# Fitting a nanobody to an immunity protein

A tryptophan on a helix marked this binding site, with tyrosines, aspartates and arginines around it. The target was an Immunity protein 30 domain-containing protein from Bacteroidota, and the binder was a nanobody. Every complex described here was a computer model, and every outcome a prediction rather than a measurement.

Target sequence: MDIETLVQRLNAINPNDESLYEVDAIIALLNNLDVHEAKKAIEPLLKIFERLDEGHYDGVLWSIIHGIEGLKEYEDDLIVSVNRCPNEYNLLMINRILNSGQRTFKSTDYLSLLQDLHRDNKLSPYLKGEIGDYIDRHS

Starting nanobody: EVQLVESGGGLVQPGRSLTLSCAASGFTVRDAYMGWYRQAPGKQRELVAAILGSYISYADSVKGRFTISRDNAKNSIYLQMNSLRPEDTALYYCAASLMRTGETYWGQGTQVTVSS

Modelled complex:
Amino acid sequence: MDIETLVQRLNAINPNDESLYEVDAIIALLNNLDVHEAKKAIEPLLKIFERLDEGHYDGVLWSIIHGIEGLKEYEDDLIVSVNRCPNEYNLLMINRILNSGQRTFKSTDYLSLLQDLHRDNKLSPYLKGEIGDYIDRHS
Amino acid sequence: EVQLVESGGGLVQPGRSLTLSCAASGFTVRDAYMGWYRQAPGKQRELVAAILGSYISYADSVKGRFTISRDNAKNSIYLQMNSLRPEDTALYYCAASLMRTGETYWGQGTQVTVSS
């Protein structure tokens, strides 16, 4: 199965219904591809988090986190995702990078990014609380 | 301090069963993505089974033979391994990814050897 077909399947996932469980099979198929081709799935995987209702919880979402991290070289796409649609999972991934000791990527300082988001009036109190906790952890 | 302590490994004959245990301290297993991983010599570490809430996942190679479970009262997870094969020989690790912080912790591992 080629990468364009797998990306189409990822884009069709509604993470708020049973189609979310297809993601484990898709990630397994990505592992059979050339890694350069498989990296094309990073943005579609991140967009699954962007379609997720706030407070929706499922353990399969950790398969997405680990799948993206295992592909490597995801930081550009992650930063774009956070700026486009900050959410529980892409923010958690920023905190996971900070936990590893990486403070910057190219022109982006992760702590500064979180501080800018923390000042954003449009984010929910829940997300702002999570961001505040991450800032406190790394200050 | 977060700690994960695996136990229950050993030498067993093919076709036999073994139960691995992982006792956690410093966090509540209910609040973590818990997993069993294994690493055979010369191979990369691979996920065997994972549990978070009602979500359970298995590697294809172990489906139908292995069962992951969680006991919140004992703050532990288990791996029931049935119909063991020589290919299951590996160092088995318990791992936790904490939902609130994203921190990942690993145990020291318990050896499982399946041999005639």

Residues are numbered sequentially along each chain, not by an antibody scheme. Each mutant was built on the running best and compared with it, beginning with the starting nanobody.

## CDR2 and CDR3 across the site

The first mutant was L52Y+G102R. The binder's Leu52, in CDR2, had rested against target Tyr57 and Gly59, while the backbone of Gly102, in CDR3, had hydrogen-bonded to target Arg96. The pair came out far behind in the prediction. No reliable binding pose emerged, and the effects of the two swaps could not be separated.

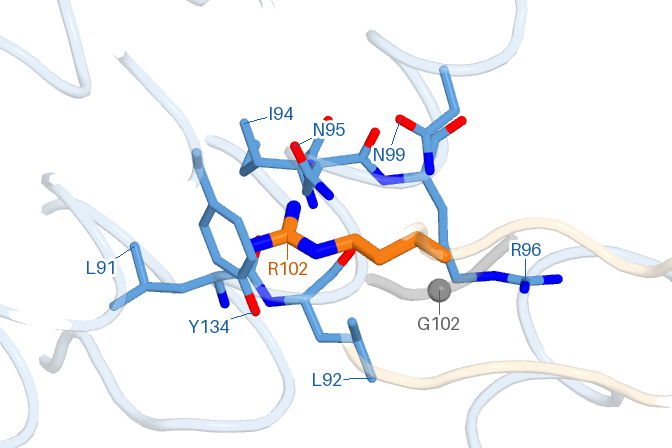
G102R laid onto the earlier design's pose, with the old residue in gray, the new side chain in orange and target residues, including Asn95, Arg96 and Asn99, in blue. Here and below, any dashes link polar atoms that lie close in one sampled model; some don't hold up in repeat predictions, and the text doesn't count them.

Y55R+S97F altered the same loops. The binder's Tyr55 had lain against target Tyr21, Gly59 and Val60 and hydrogen-bonded to Asp24 and Ser63, while its Ser97 had touched the target's tryptophan, Trp62. The calculation strongly disfavored this mutant and could not place it with confidence. Losing the tyrosine, crowding the tryptophan or both may have been responsible.

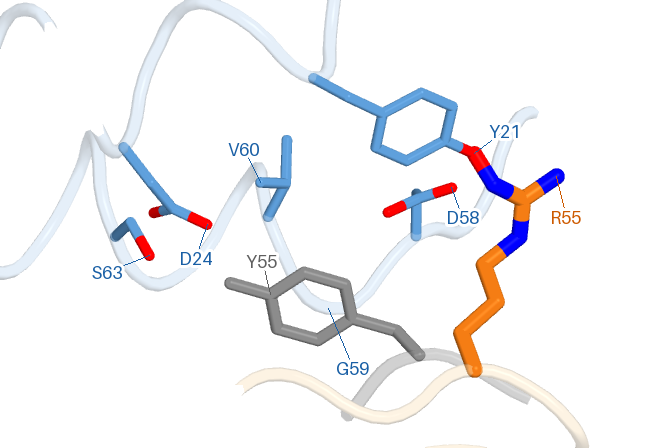
Y55R with target Tyr21, Asp24, Gly59, Val60 and Ser63.

E103D shortened a CDR3 glutamate that had leaned on target Arg137 and formed a salt bridge with it. The swap was computed to be favorable and entered the running best. Asp103 kept the salt bridge and added a hydrogen bond to target Asn99, while the binder's Arg100 paired with target Asp133. The shorter side chain may have let the loop settle differently.

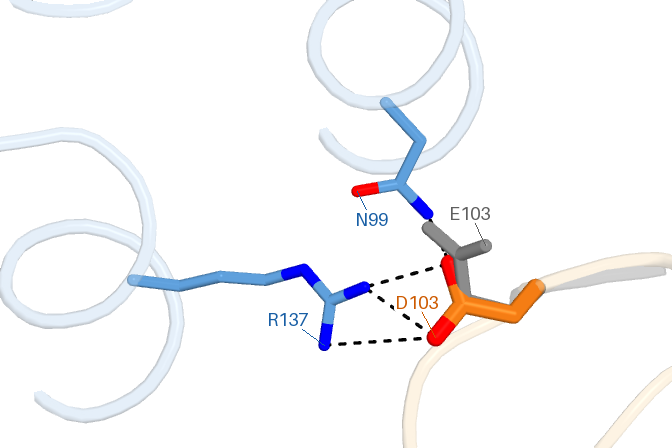
E103D with target Asn99 and Arg137.

Y55L put leucine in place of the tyrosine that touched target Asp24, Gly59 and Val60 and hydrogen-bonded to Asp24 and Ser63. This mutant was expected to be a much weaker binder, and its pose was uncertain. Leucine is hydrophobic but has neither a flat ring nor a hydroxyl, so one or both probably mattered.

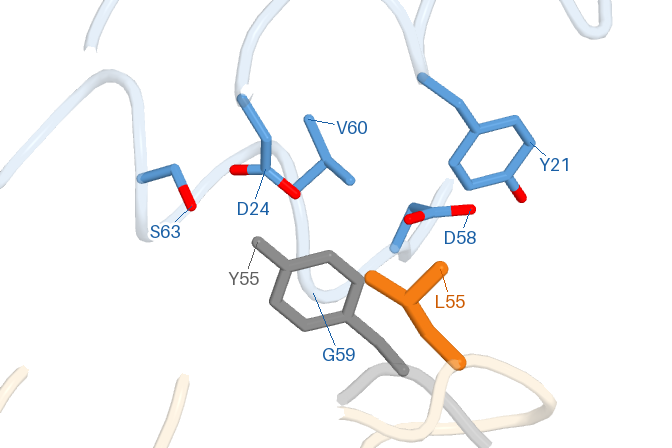
Y55L beside target Tyr21, Asp24, Val60 and Ser63.

D103M removed the binder's aspartate, which had bonded to target Asn99 and Arg137. It came out ahead in the prediction and became the running best. Met103 lay against target Asn99. Elsewhere, the binder's Asp31 gained a backbone hydrogen bond to target Tyr57, and its Tyr33 and Leu52 reached target Gly59 and Asp58, respectively. The salt bridges from binder positions 100 and 103 disappeared, as did a backbone bond between binder Thr101 and target Asn95. Position 103 apparently needed no charge, and nonpolar contact with a closer fit elsewhere may have outweighed those losses.

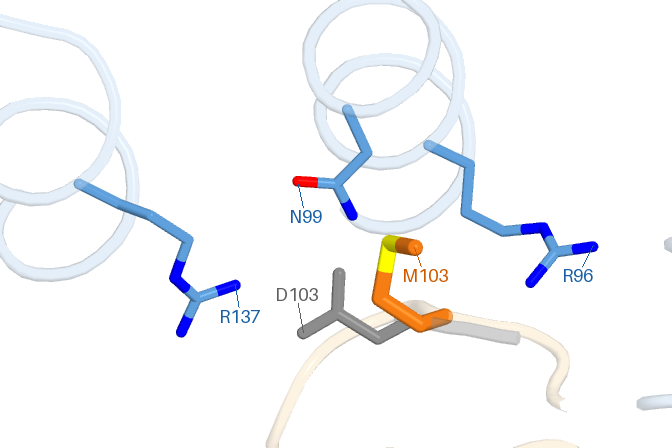
D103M with target Arg96, Asn99 and Arg137.

In L52Y+G102D, the replaced leucine had touched target Tyr57, Asp58 and Gly59, and the glycine's backbone had bonded to target Arg96 and Asn99. The combination was computed to be highly unfavorable and gave no dependable pose. An acid near an arginine might look attractive, but glycine fits spaces and backbone angles that other residues cannot. With L52Y also present, that explanation remained tentative.

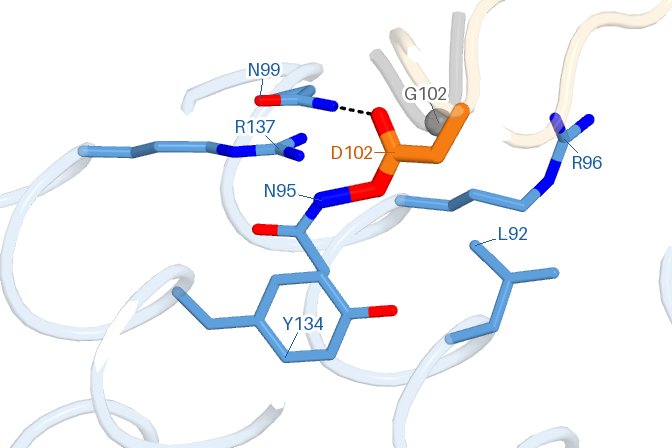
G102D among target Asn95, Arg96, Asn99 and Arg137.

## Around the target's Gly59 and Trp62

Y55M exchanged the binder's tyrosine, which contacted target Tyr21, Asp24, Gly59, Val60 and Ser63, for a flexible methionine. It fell far behind in the prediction, with no trustworthy pose. As with leucine, hydrophobicity alone seemed a poor substitute for a ring that could also form hydrogen bonds.

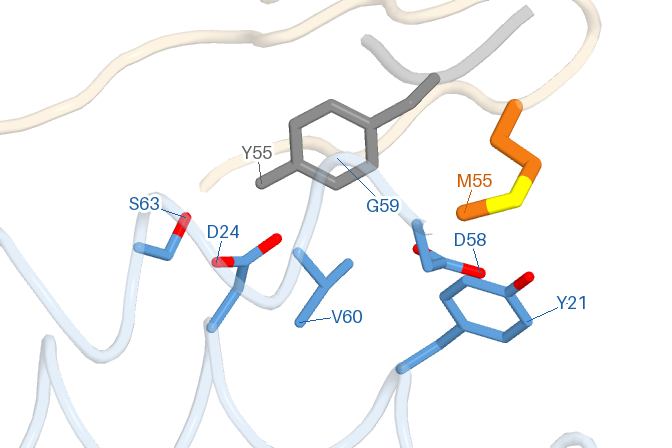
Y55M near target Tyr21, Asp24, Val60 and Ser63.

Y33R+S97N changed two binder residues beside the tryptophan. Tyr33, in CDR1, had rested on target Gly59, Trp62 and His66, and Ser97 had touched Trp62 and hydrogen-bonded to His66. The calculation heavily disfavored the pair and left its placement unresolved. Lost aromatic packing was a plausible cause, though neither swap was tested alone.

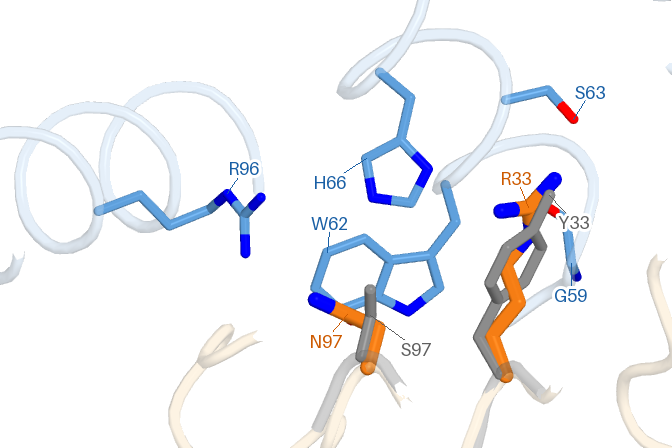
Y33R+S97N laid onto the earlier design's pose, with target Trp62, His66 and Arg96.

Y33A+L52Y took away the ring facing target Gly59, Trp62 and His66 and enlarged the leucine facing target Tyr57, Asp58 and Gly59. A far weaker binder was expected. The model offered no convincing complex, so contacts could not show which swap cost more.

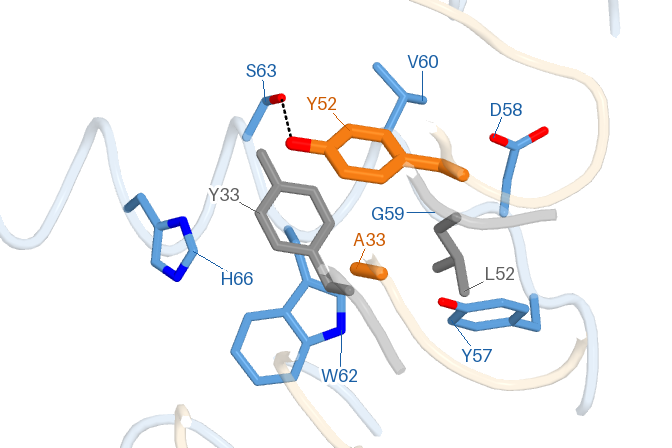
Y33A+L52Y with target Tyr57, Gly59, Trp62 and His66.

L52Y was then made alone, replacing the leucine against target Tyr57, Asp58 and Gly59. It was computed to be unfavorable. Tyr52 hydrogen-bonded to target Asp24 and touched Gly59 and Val60, leaving Tyr57 and Asp58. The binder's Tyr33 and Ser57 gained contacts with target Ser63 and Asp24, respectively, but its Tyr55 lost hold of Asp24 and its Asp31 lost the bond to target Tyr57. The new ring probably competed with Tyr55. The double mutants containing L52Y had fallen further, suggesting that their other swaps added harm.

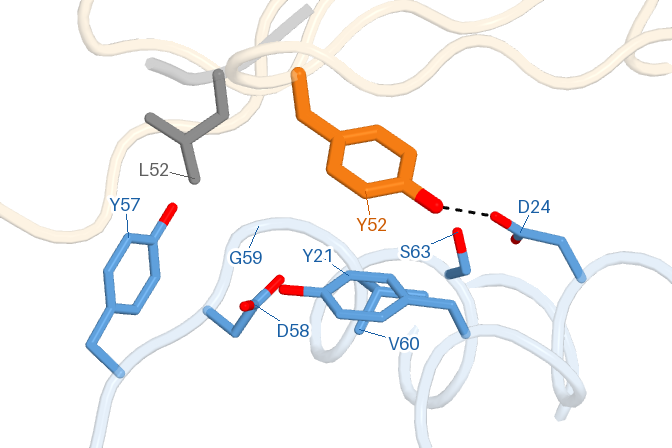
L52Y with target Asp24, Tyr57, Gly59 and Val60.

D31L replaced a CDR1 aspartate whose backbone had bonded to target Tyr57. The mutant came out behind in the prediction. Leu31 preserved that bond, and only the packing of binder Tyr55 against target Asp24 was lost, so the contacts did not readily explain the result.

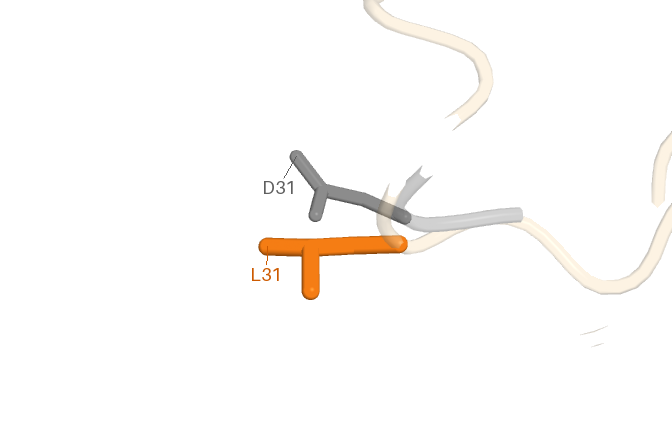
D31L, with no target residue close enough to be drawn.

S57K lengthened a CDR2 serine that had only grazed target Asp24. The prediction was essentially unchanged, and the swap was not kept. Lys57 lay against Asp24 and formed a salt bridge with it, while binder Tyr55 stopped packing there and binder Thr101 regained its backbone bond to target Asn95. The cost of stripping water from the paired charges may have offset their attraction.

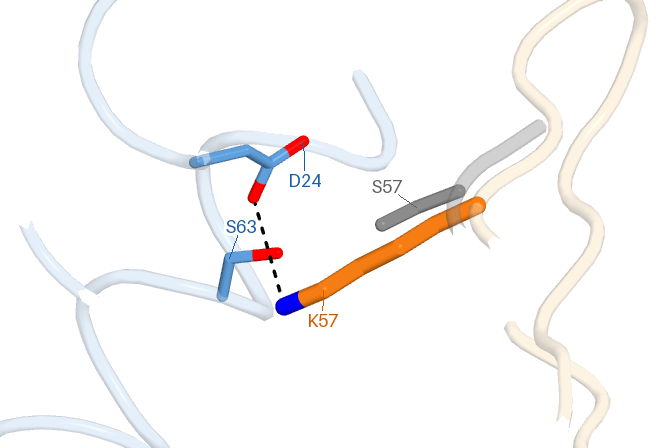
S57K with target Asp24 and Ser63.

## The target's arginines and its Tyr57 loop

T101R changed a CDR3 threonine that had made backbone hydrogen bonds to target Asn99 and Arg137. It was strongly disfavored by the calculation. Arg101 kept only the bond to Asn99. The binder's Arg100 found a salt bridge with target Glu130, but its Met99 left target Trp62 and its Gly102 lost the bond to target Arg96. A bulky positive side chain near the target's Arg137 may have pushed the loop out of position.

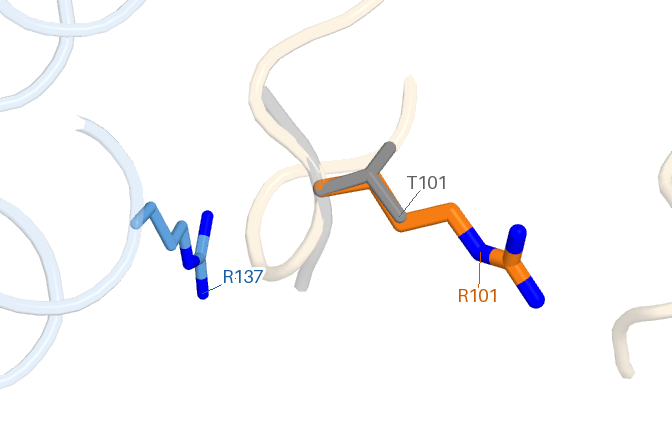
T101R beside target Arg137.

L52S put a small polar residue where the binder's leucine had met target Tyr57, Asp58 and Gly59. The mutant was expected to bind much more weakly. Ser52 hydrogen-bonded to Tyr57, but the packing vanished, along with backbone bonds from binder Asp31 to target Tyr57 and from binder Gly102 to target Asn99. Together with L52Y, this suggested a spot suited to a medium-sized nonpolar side chain.

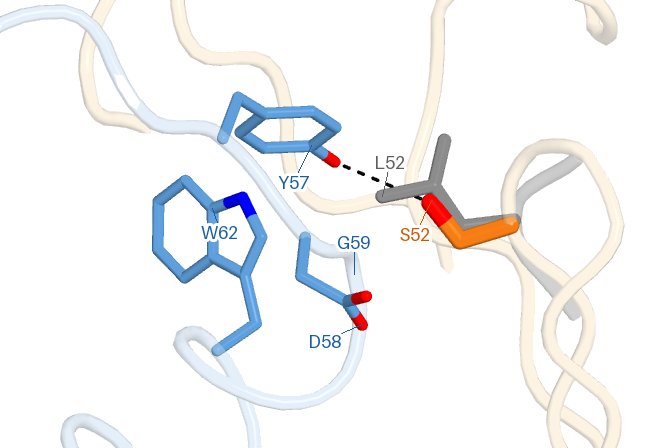
L52S with target Tyr57, Asp58, Gly59 and Trp62.

S57K+S97D replaced two binder serines, the first just brushing target Asp24, the second touching target Trp62 and hydrogen-bonding to His66. The calculation favored the pair, and both swaps joined the running best. Lys57 formed a salt bridge with Asp24 and a hydrogen bond to target Ser63. Asp97 retained the serine's contacts and added a salt bridge to target Arg96. Binder Tyr55 and Thr101 changed contacts as they had with S57K alone. Since that swap had been neutral, the gain probably came from Asp97 meeting a nearby positive charge, although cooperation with the lysine remained possible.

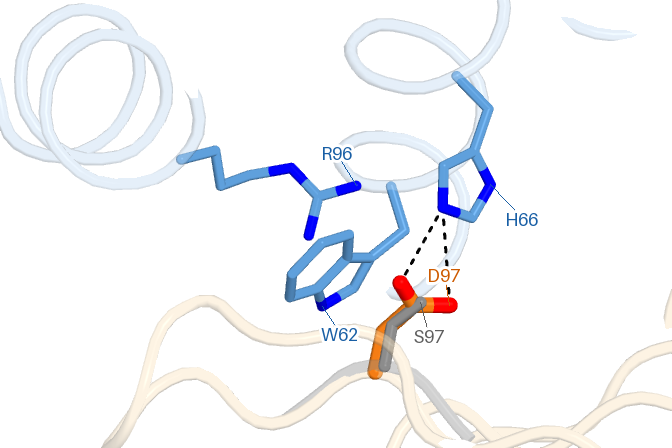
S97D with target Trp62, His66 and Arg96.

D31E+Y33I altered CDR1, where Asp31 had made its backbone bond to target Tyr57 and Tyr33 had covered target Gly59, Trp62 and His66. This mutant came out far behind in the prediction. Glu31 scarcely reached Tyr57, and Ile33 kept Gly59 and Trp62 but missed His66. In CDR3, Met99 lost target Trp62 and Thr101 lost its bond to target Arg137. Isoleucine may have been too short to replace the ring, though D31E could also have contributed.

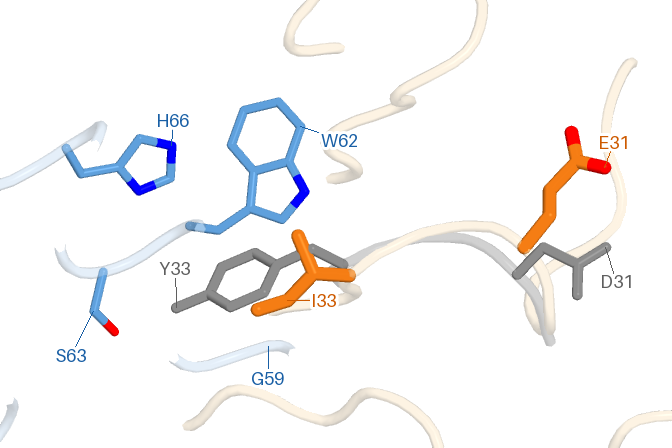
D31E+Y33I with target Gly59, Trp62, Ser63 and His66.

## The whole interface

The best design overall differed from the start by S57K+S97D+E103M. It was expected to be a far stronger binder than the starting nanobody, and its interface was modeled with confidence.

Its sequence: EVQLVESGGGLVQPGRSLTLSCAASGFTVRDAYMGWYRQAPGKQRELVAAILGSYIKYADSVKGRFTISRDNAKNSIYLQMNSLRPEDTALYYCAADLMRTGMTYWGQGTQVTVSS

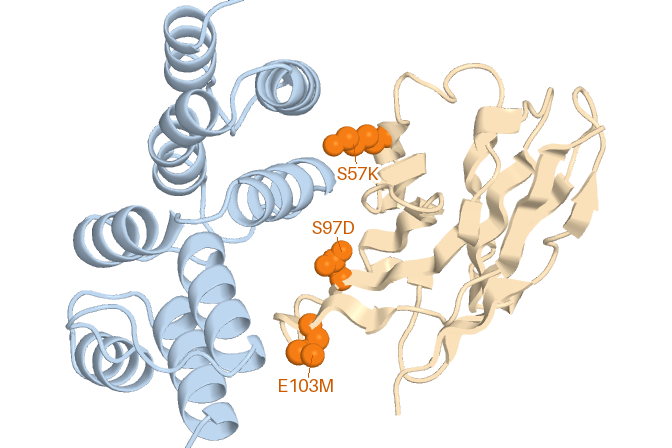
The whole final complex, with the target in pale blue, the binder in pale orange and the side chains that differ from the start as orange spheres.

Along the target's stretch from Tyr57 to His66, the predictions favored a binder with tyrosine at 55, offering both a ring and a hydroxyl, and a medium-sized nonpolar leucine at 52. They also supported tyrosine at 33 against target Trp62 and His66, although that evidence came only from double mutants. Aspartate was preferred to leucine at binder position 31, while lysine at 57 made no clear difference alone.

In CDR3, the predictions favored aspartate at 97 facing target Arg96, methionine at 103 against target Asn99, and keeping Thr101 and probably Gly102, which held the loop to the target through backbone hydrogen bonds. The binder's Met99 lay against target Tyr57, Trp62, Tyr89 and Leu92 but was never varied. The calculations argued against nonaromatic replacements at binder position 55, a bulky ring or a small polar residue at 52, and arginine at 101. An added salt bridge was no guarantee of a predicted gain, and seemed most useful where the surrounding packing and backbone bonds largely survived.